# Fitting a nanobody to ThiS

The strands and loops of a small protein pose an awkward chemical problem. Greasy side chains sit beside acidic ones and exposed backbone, and a binder has to cover the first without stranding the others away from water. The target here was one such protein, the thiamine biosynthesis protein ThiS from Pseudomonadota.

Target sequence: MKTSIVLFGALREADASGAVELDVPAGSTMAELRELLVAHLAAQAPQVSAGLVRRCAFATDEEILHNHRKVPAGVALAVLPPVSGG

Starting nanobody: EVQLVESGGGVVQPGGSLRLSCAASGFTFSKYDMHWVRQAPGKGPEWVSSIFVKMGIRLYADSVKGRFTISRDNSKNTLYLQMNSLRPEDTALYYCARTTAGAGLLGPGGRRFDYSSQGTLVTVSS

Every structure and binding change below came from computational prediction, not measurement. Each step modified the best design so far, called the parent. Residues are numbered sequentially along each chain, without an antibody numbering scheme, and all replacements were in the binder.

## Step 1: Phe52→Trp

The binder's Phe52 rested against the target's Phe8 and Leu80. Tryptophan was modelled in its place, and it appeared to impair binding severely. No reliable binding arrangement emerged, perhaps because the larger ring did not fit against those hydrophobic neighbours. Phenylalanine stayed.

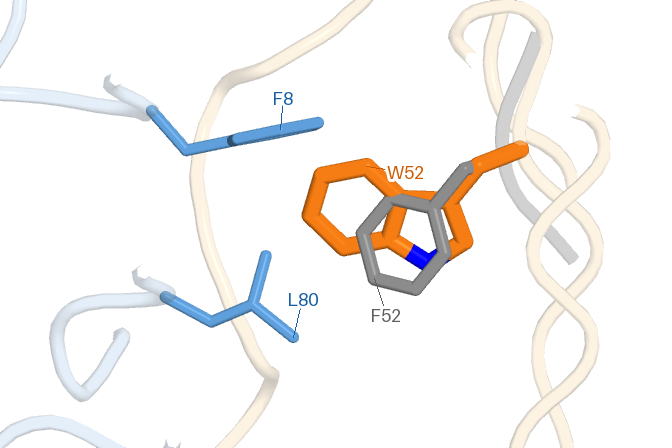
Phe52→Trp beside target Phe8 and Leu80, with the old side chain gray, the new one orange and target residues blue. The close-ups each come from a single predicted structure, whose polar contacts are dashed; the description keeps to bonds found in a majority of the models.

## Step 2: Leu106→Pro

Leu106, in the nanobody's long third binding loop, had no consistent contact with ThiS. With proline, predicted binding improved, and this variant became the parent.

Pro106 only grazed target Val83, but backbone hydrogen bonds appeared from binder Gly107 to Val83, and from binder Arg111 and Phe113 to target Ser84. Proline restricts backbone rotation, so it may have held the loop in a shape that suited the target's tail.

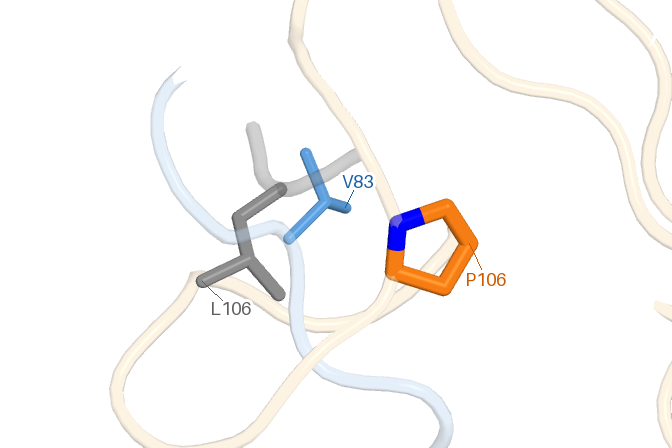
Leu106→Pro near target Val83, with the earlier binder superimposed on the new pose.

## Step 3: Phe113→Thr

Besides its backbone bond, Phe113 lay against target Ser84 and Gly85. The threonine variant's predicted affinity stayed about level with the parent, which was retained. Thr113 merely brushed the tail from Ser84 to Gly86, and binder Arg111 lost its bond to Ser84, suggesting that these contacts contributed little.

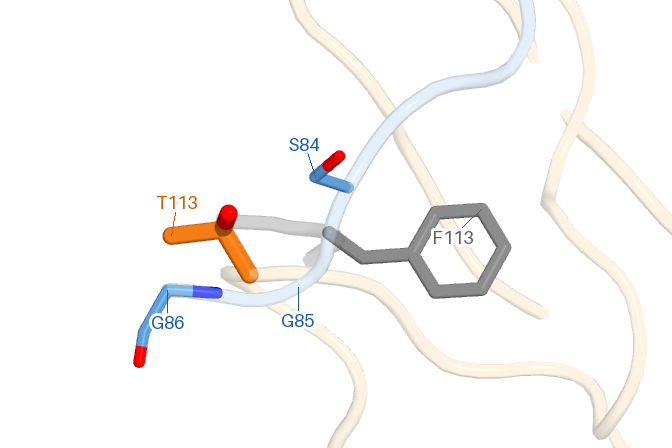
Phe113→Thr with target Ser84, Gly85 and Gly86.

## Step 4: Gly102→Ile

Gly102 formed a backbone hydrogen bond with target Gly9. Modelling isoleucine here appeared to weaken binding greatly, and the replacement was dropped. The nanobody could no longer be placed with confidence. A bulky, branched side chain probably lacked room where the backbones met.

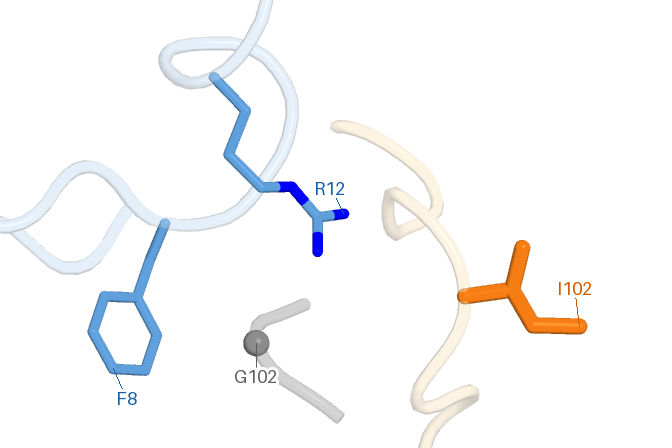
Gly102→Ile overlaid on the parent's pose, near target Phe8 and Arg12.

## Step 5: Arg112→Gly

In the parent, Arg112 leaned on target Gly86. For glycine, the prediction was stronger binding, and the replacement was carried forward.

Gly112 lightly touched target Val83, Ser84 and Gly85. Binder Gly107 and Arg111 lost their backbone bonds to the tail, while binder Lys65 traded a salt bridge with target Glu63 for a hydrogen bond to the backbone of Glu62. These contacts did not readily explain the gain, though glycine may have let the loop turn more comfortably.

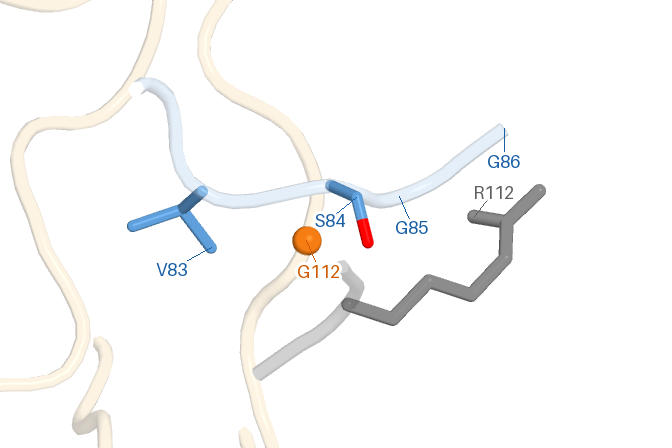
Arg112→Gly alongside target Val83, Ser84, Gly85 and Gly86.

## Step 6: Arg58→Met and Leu59→Lys

Arg58 made a backbone hydrogen bond with target Asp61, and Leu59 nestled against target Ala59, Glu63 and Ile64. With methionine and lysine in their places, predicted affinity sank far below the parent's, and neither was kept. No dependable pose was found. Burying a charge at the leucine's position could have been costly, but this step could not separate the replacements.

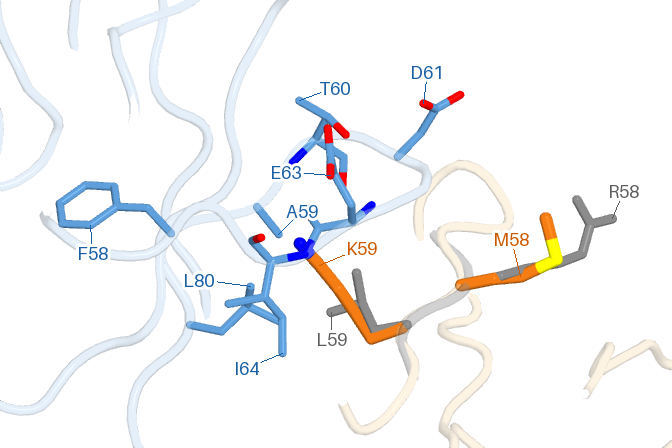
Arg58→Met and Leu59→Lys overlaid on the parent's pose, with target residues including Ala59, Asp61, Glu63 and Ile64.

## Step 7: Leu105→Val

Leu105 touched target Ile64 and Leu80 while its backbone bonded to Pro81 and Val83. The modelled valine variant appeared to bind much more weakly and was set aside.

Val105 preserved the backbone bonds and the Leu80 contact but no longer reached Ile64. Valine is a carbon shorter and branches closer to the backbone, so reach seemed to matter as well as hydrophobicity.

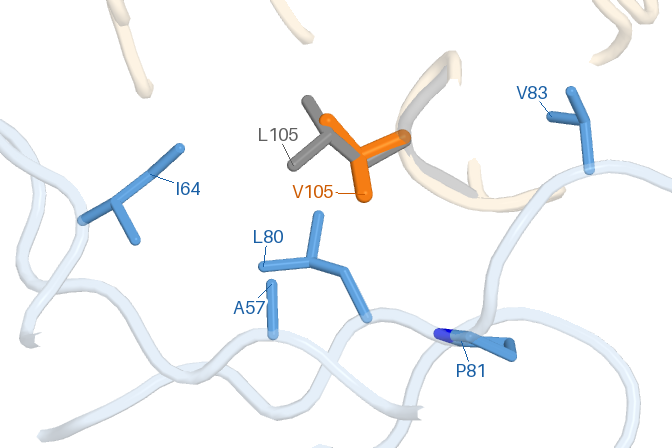
Leu105→Val among target Ala57, Ile64, Leu80, Pro81 and Val83.

## Step 8: Thr99→Tyr

Thr99 made only glancing contact with target Val83. With tyrosine, predicted binding was sharply weakened, and the parent stood. The ring did settle against Val83, but binder Gly102 lost its bond to target Gly9, as did Lys65 to target Glu62. The added bulk may have gained one contact by displacing more useful ones.

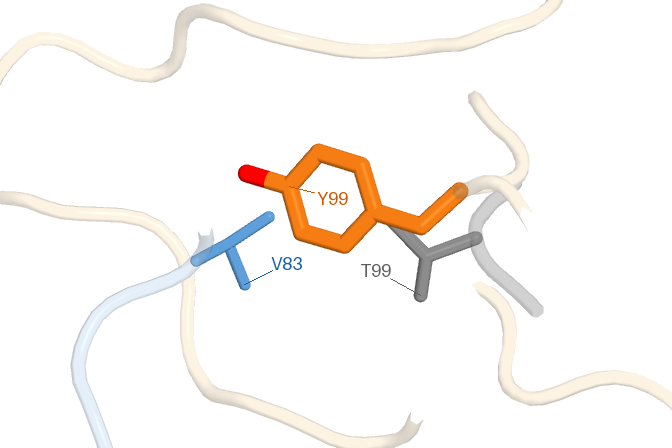
Thr99→Tyr next to target Val83.

## Step 9: Gly112→Leu

Gly112 skimmed target Val83, Ser84 and Gly85. The leucine variant's expected affinity fell far below the parent's, so glycine remained. Leu112 made only faint contact with target Gly85 and Gly86, and binder Lys65 returned to its salt bridge. Leucine plausibly cost backbone freedom while burying little of its greasy surface.

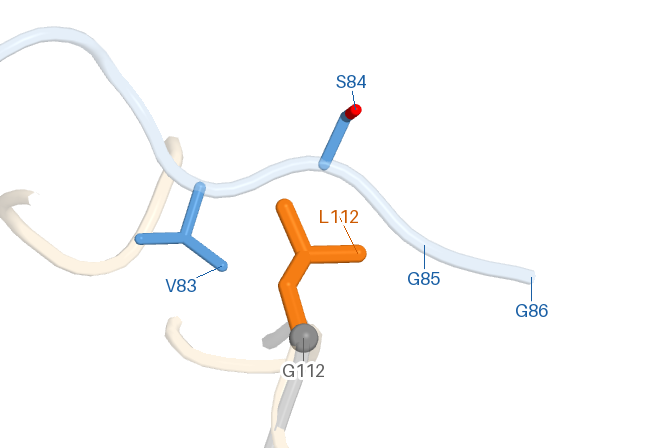
Gly112→Leu with target Val83, Ser84, Gly85 and Gly86.

## Step 10: Ile57→Trp

Ile57 sat against target Phe8 and Asp61. In the model, tryptophan appeared to damage binding badly, and it was not adopted.

Trp57 met target Thr60, Asp61, Leu77 and Ala78 but left Phe8, and binder Met55 lost its hold on target Val6, Ala76 and Ala78. The large ring apparently crowded its neighbour off a hydrophobic patch.

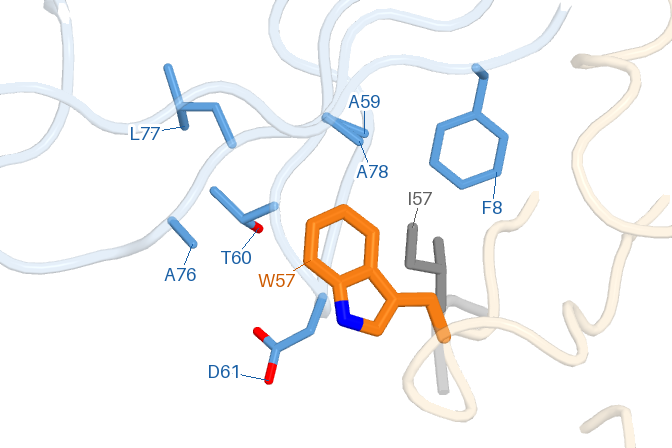
Ile57→Trp with target residues including Phe8, Thr60, Asp61, Leu77 and Ala78.

## Step 11: Gly112→Tyr

Gly112, still in light contact with the target's tail, was next replaced with tyrosine. Computed binding was weaker than the parent's, and glycine again stayed.

Tyr112 lay against target Val83 and Gly85, so closer contact did not ensure a better design. Since tyrosine did less harm than the smaller leucine, size alone was no explanation. A preference for glycine's flexibility would fit arginine, leucine and tyrosine all trailing it.

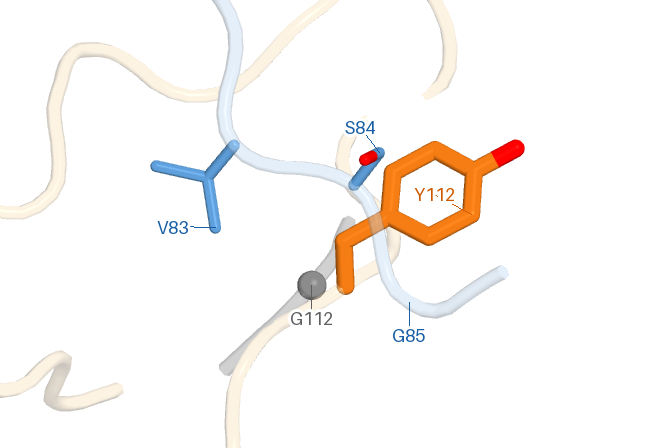
Gly112→Tyr beside target Val83, Ser84 and Gly85.

## Step 12: Arg58→Thr

Arg58 held target Asp61 backbone to backbone. With threonine, predicted affinity remained roughly level, and the parent was kept. The hydrogen bond survived, as suited an interaction that needs no particular side chain. Binder Lys65 switched back to target Glu63 here too, suggesting that its choice of partner mattered little.

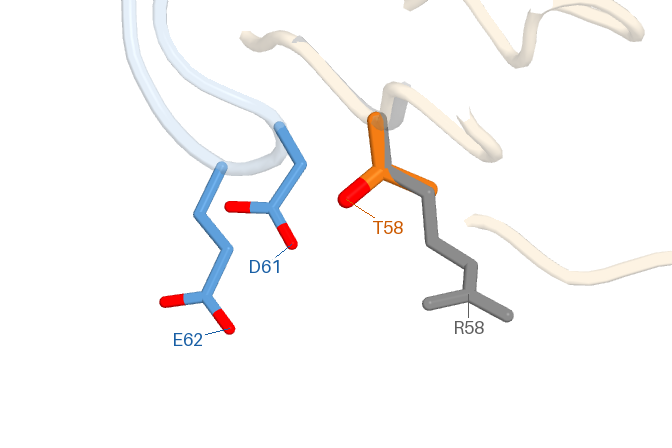
Arg58→Thr near target Asp61 and Glu62.

## Step 13: Leu59→Val and Pro106→Leu

Leu59 contacted target Ala59, Glu63 and Ile64, while Pro106 just reached Val83. Valine at 59 was modelled together with the original leucine at 106, and the pair appeared to impair binding. Neither was retained.

Val59 lost Ala59 but kept its other partners, and Leu106 still grazed Val83. Shorter reach, a looser loop or both could have been responsible.

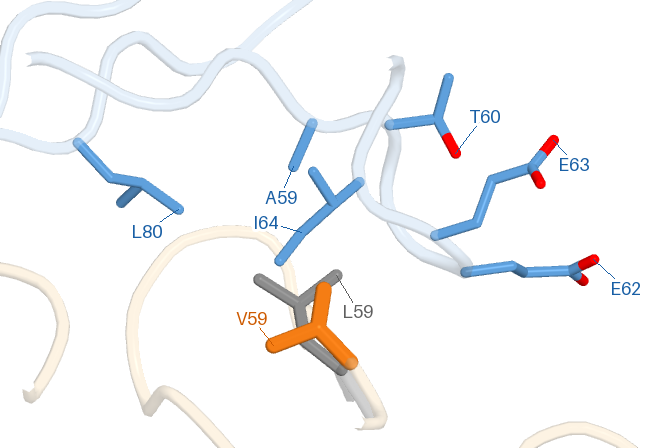
Leu59→Val with target residues including Ala59, Glu63 and Ile64.

## Step 14: Ala103→Tyr and Gly104→Gln

Both original residues brushed target Pro81 and Val83, with Ala103 also near Gly9 and Gly104 near Leu80. The prediction for tyrosine and glutamine together was much weaker binding, leaving the parent in place.

Tyr103 pressed against target Phe8 and Arg12, and Gln104 against Gly9 and Val83. The added contacts did not account for the loss, although this stretch may need small residues to sit properly.

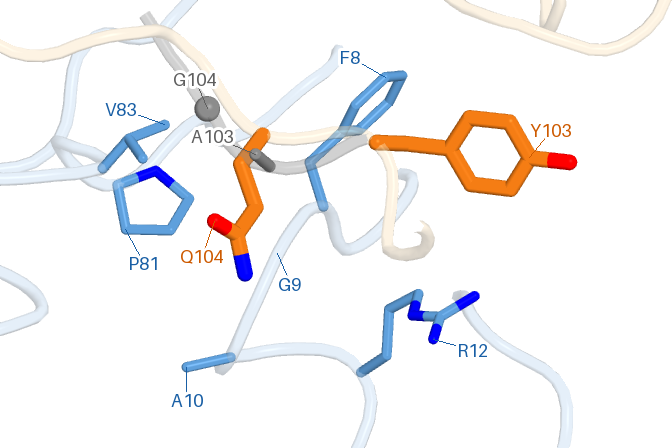
Ala103→Tyr and Gly104→Gln with target residues including Phe8, Gly9, Arg12 and Val83.

## Step 15: Gly102→Ser

Gly102 was still bonded to the backbone of target Gly9. The serine variant's computed affinity roughly matched the parent's, and it was not carried forward. Ser102 kept the bond and added contact with target Phe8. Taken with the isoleucine result, this suggested room for a small side chain only.

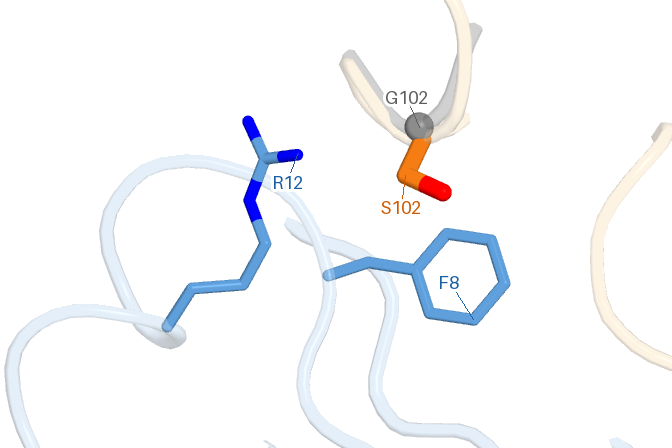
Gly102→Ser beside target Phe8 and Arg12.

## Step 16: Gly56→His and Gly104→Trp

Gly56 lightly touched target Asp61, and Gly104 skirted Leu80, Pro81 and Val83. Modelled together, histidine and tryptophan appeared to reduce binding, so both were dropped.

His56 still only brushed Asp61, and Trp104 scarcely met target Pro81 and Pro82. Binder Lys54 gained a bond to the backbone of target Leu7, and Met55 reached target Phe8, but the backbone bonds from binder Gly102 to Gly9 and Leu105 to Pro81 disappeared. Tryptophan may have pushed the loop aside, though its effect was not isolated.

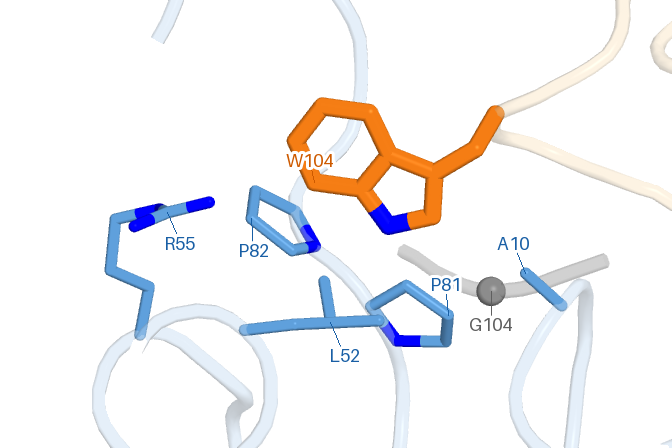
Gly104→Trp near target Ala10, Leu52, Arg55, Pro81 and Pro82, with the earlier binder superimposed on the new pose.

## Step 17: Gly56→Asn and Thr100→Pro

Gly56 lay at the fringe of target Asp61, and Thr100 had no stable contact with ThiS. With asparagine and proline, predicted binding improved, and the pair entered the parent.

Asn56 remained marginal and Pro100 found no steady partner, but binder Pro106 now rested against target Val83. Asparagine often suits turns and proline stiffens loops, so the benefit may have come through shape. Neither could be credited alone.

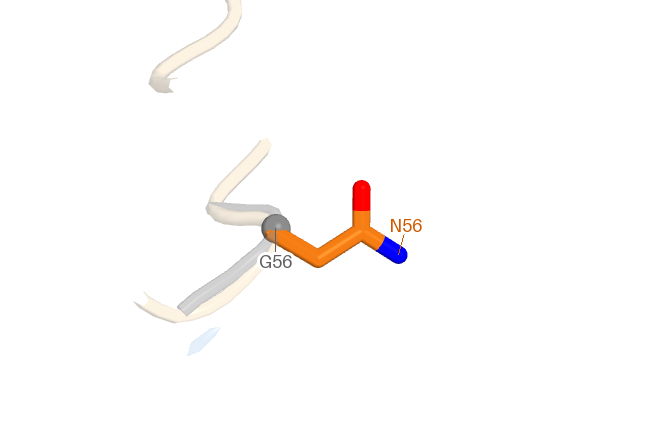
Gly56→Asn, with no target residue close enough to be drawn.

## Step 18: Leu59→Lys

Leu59 now lay against target Ala59, Glu62, Glu63 and Ile64. With lysine as the only replacement, predicted affinity dropped far below the parent's, and leucine stayed.

As in step 6, no convincing complex emerged. The nearby glutamates might seem to invite a positive charge, but this side chain probably occupied a sheltered, nonpolar spot between Ala59 and Ile64.

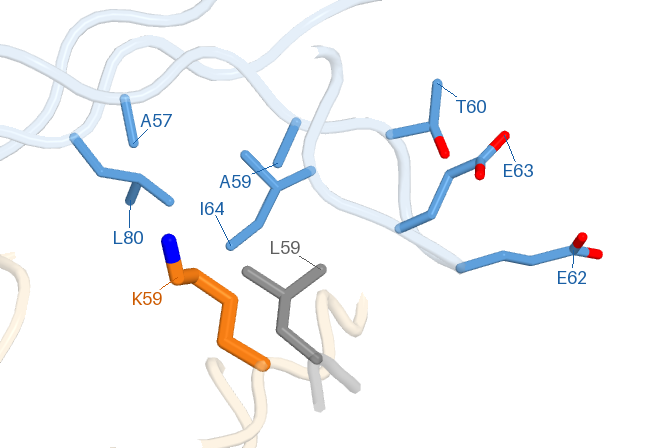
Leu59→Lys with target residues including Ala59, Glu62, Glu63 and Ile64.

## Step 19: Arg111→Asp

Arg111 made slight contact with target Val83, Ser84 and Gly85. The modelled change to aspartate appeared to leave binding essentially unaffected, and the parent was retained. Asp111 grazed only Val83. Tolerance of a charge reversal suggested a side chain facing mostly solvent.

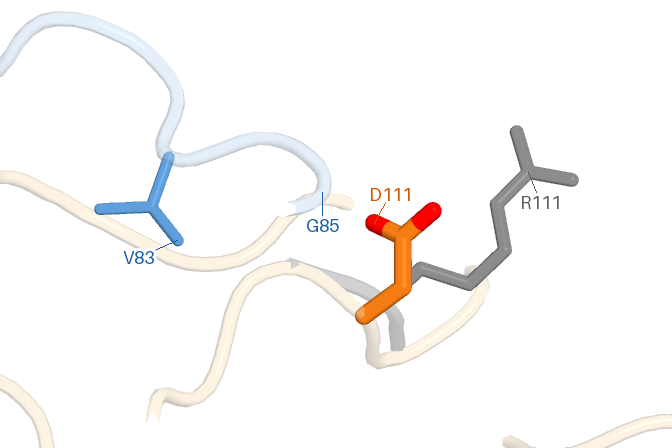
Arg111→Asp near target Val83 and Gly85.

## What ThiS wants from a binder

The best design came from step 17 and carried Gly56→Asn, Thr100→Pro, Leu106→Pro and Arg112→Gly. Its predicted binding was far better than the starting nanobody's, and its interface was modelled with confidence.

Final sequence: EVQLVESGGGVVQPGGSLRLSCAASGFTFSKYDMHWVRQAPGKGPEWVSSIFVKMNIRLYADSVKGRFTISRDNSKNTLYLQMNSLRPEDTALYYCARTPAGAGLPGPGGRGFDYSSQGTLVTVSS

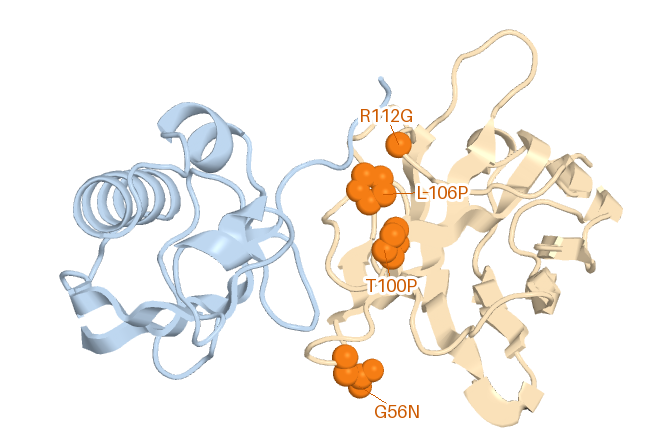
The final complex, with ThiS pale blue, the nanobody pale orange and side chains that differ from the start as orange spheres.

The predictions favoured a closely fitted, largely hydrophobic interface. Binder Trp47, Leu59 and Leu105 gathered around target Ile64, Phe52 met Leu80, Lys54 and Ile57 covered Phe8, and Met55 lay across Val6 and the strand around Ala78. Of the residues tried, leucine was preferred at binder positions 59 and 105, phenylalanine at 52 and isoleucine at 57.

Backbone hydrogen bonds tied binder Arg58 to target Asp61, Gly102 to Gly9, and Leu105 to Pro81 and Val83. Position 58 also accepted threonine, and 102 accepted serine. The predicted gains came at positions with modest direct contact, probably through loop shape: proline at 106, glycine at 112, and Asn56 together with Pro100. Positions 111 and 113 tolerated quite different side chains.

The predictions argued against lysine at 59, the shorter valine at 105, tryptophan at 52 or 57, and bulk at 99 or 102. Enlarging 103 and 104 also looked unfavourable, though it was tested only in paired replacements. Overall, they favoured keeping the hydrophobic fit and backbone pairing intact over adding contacts with larger side chains.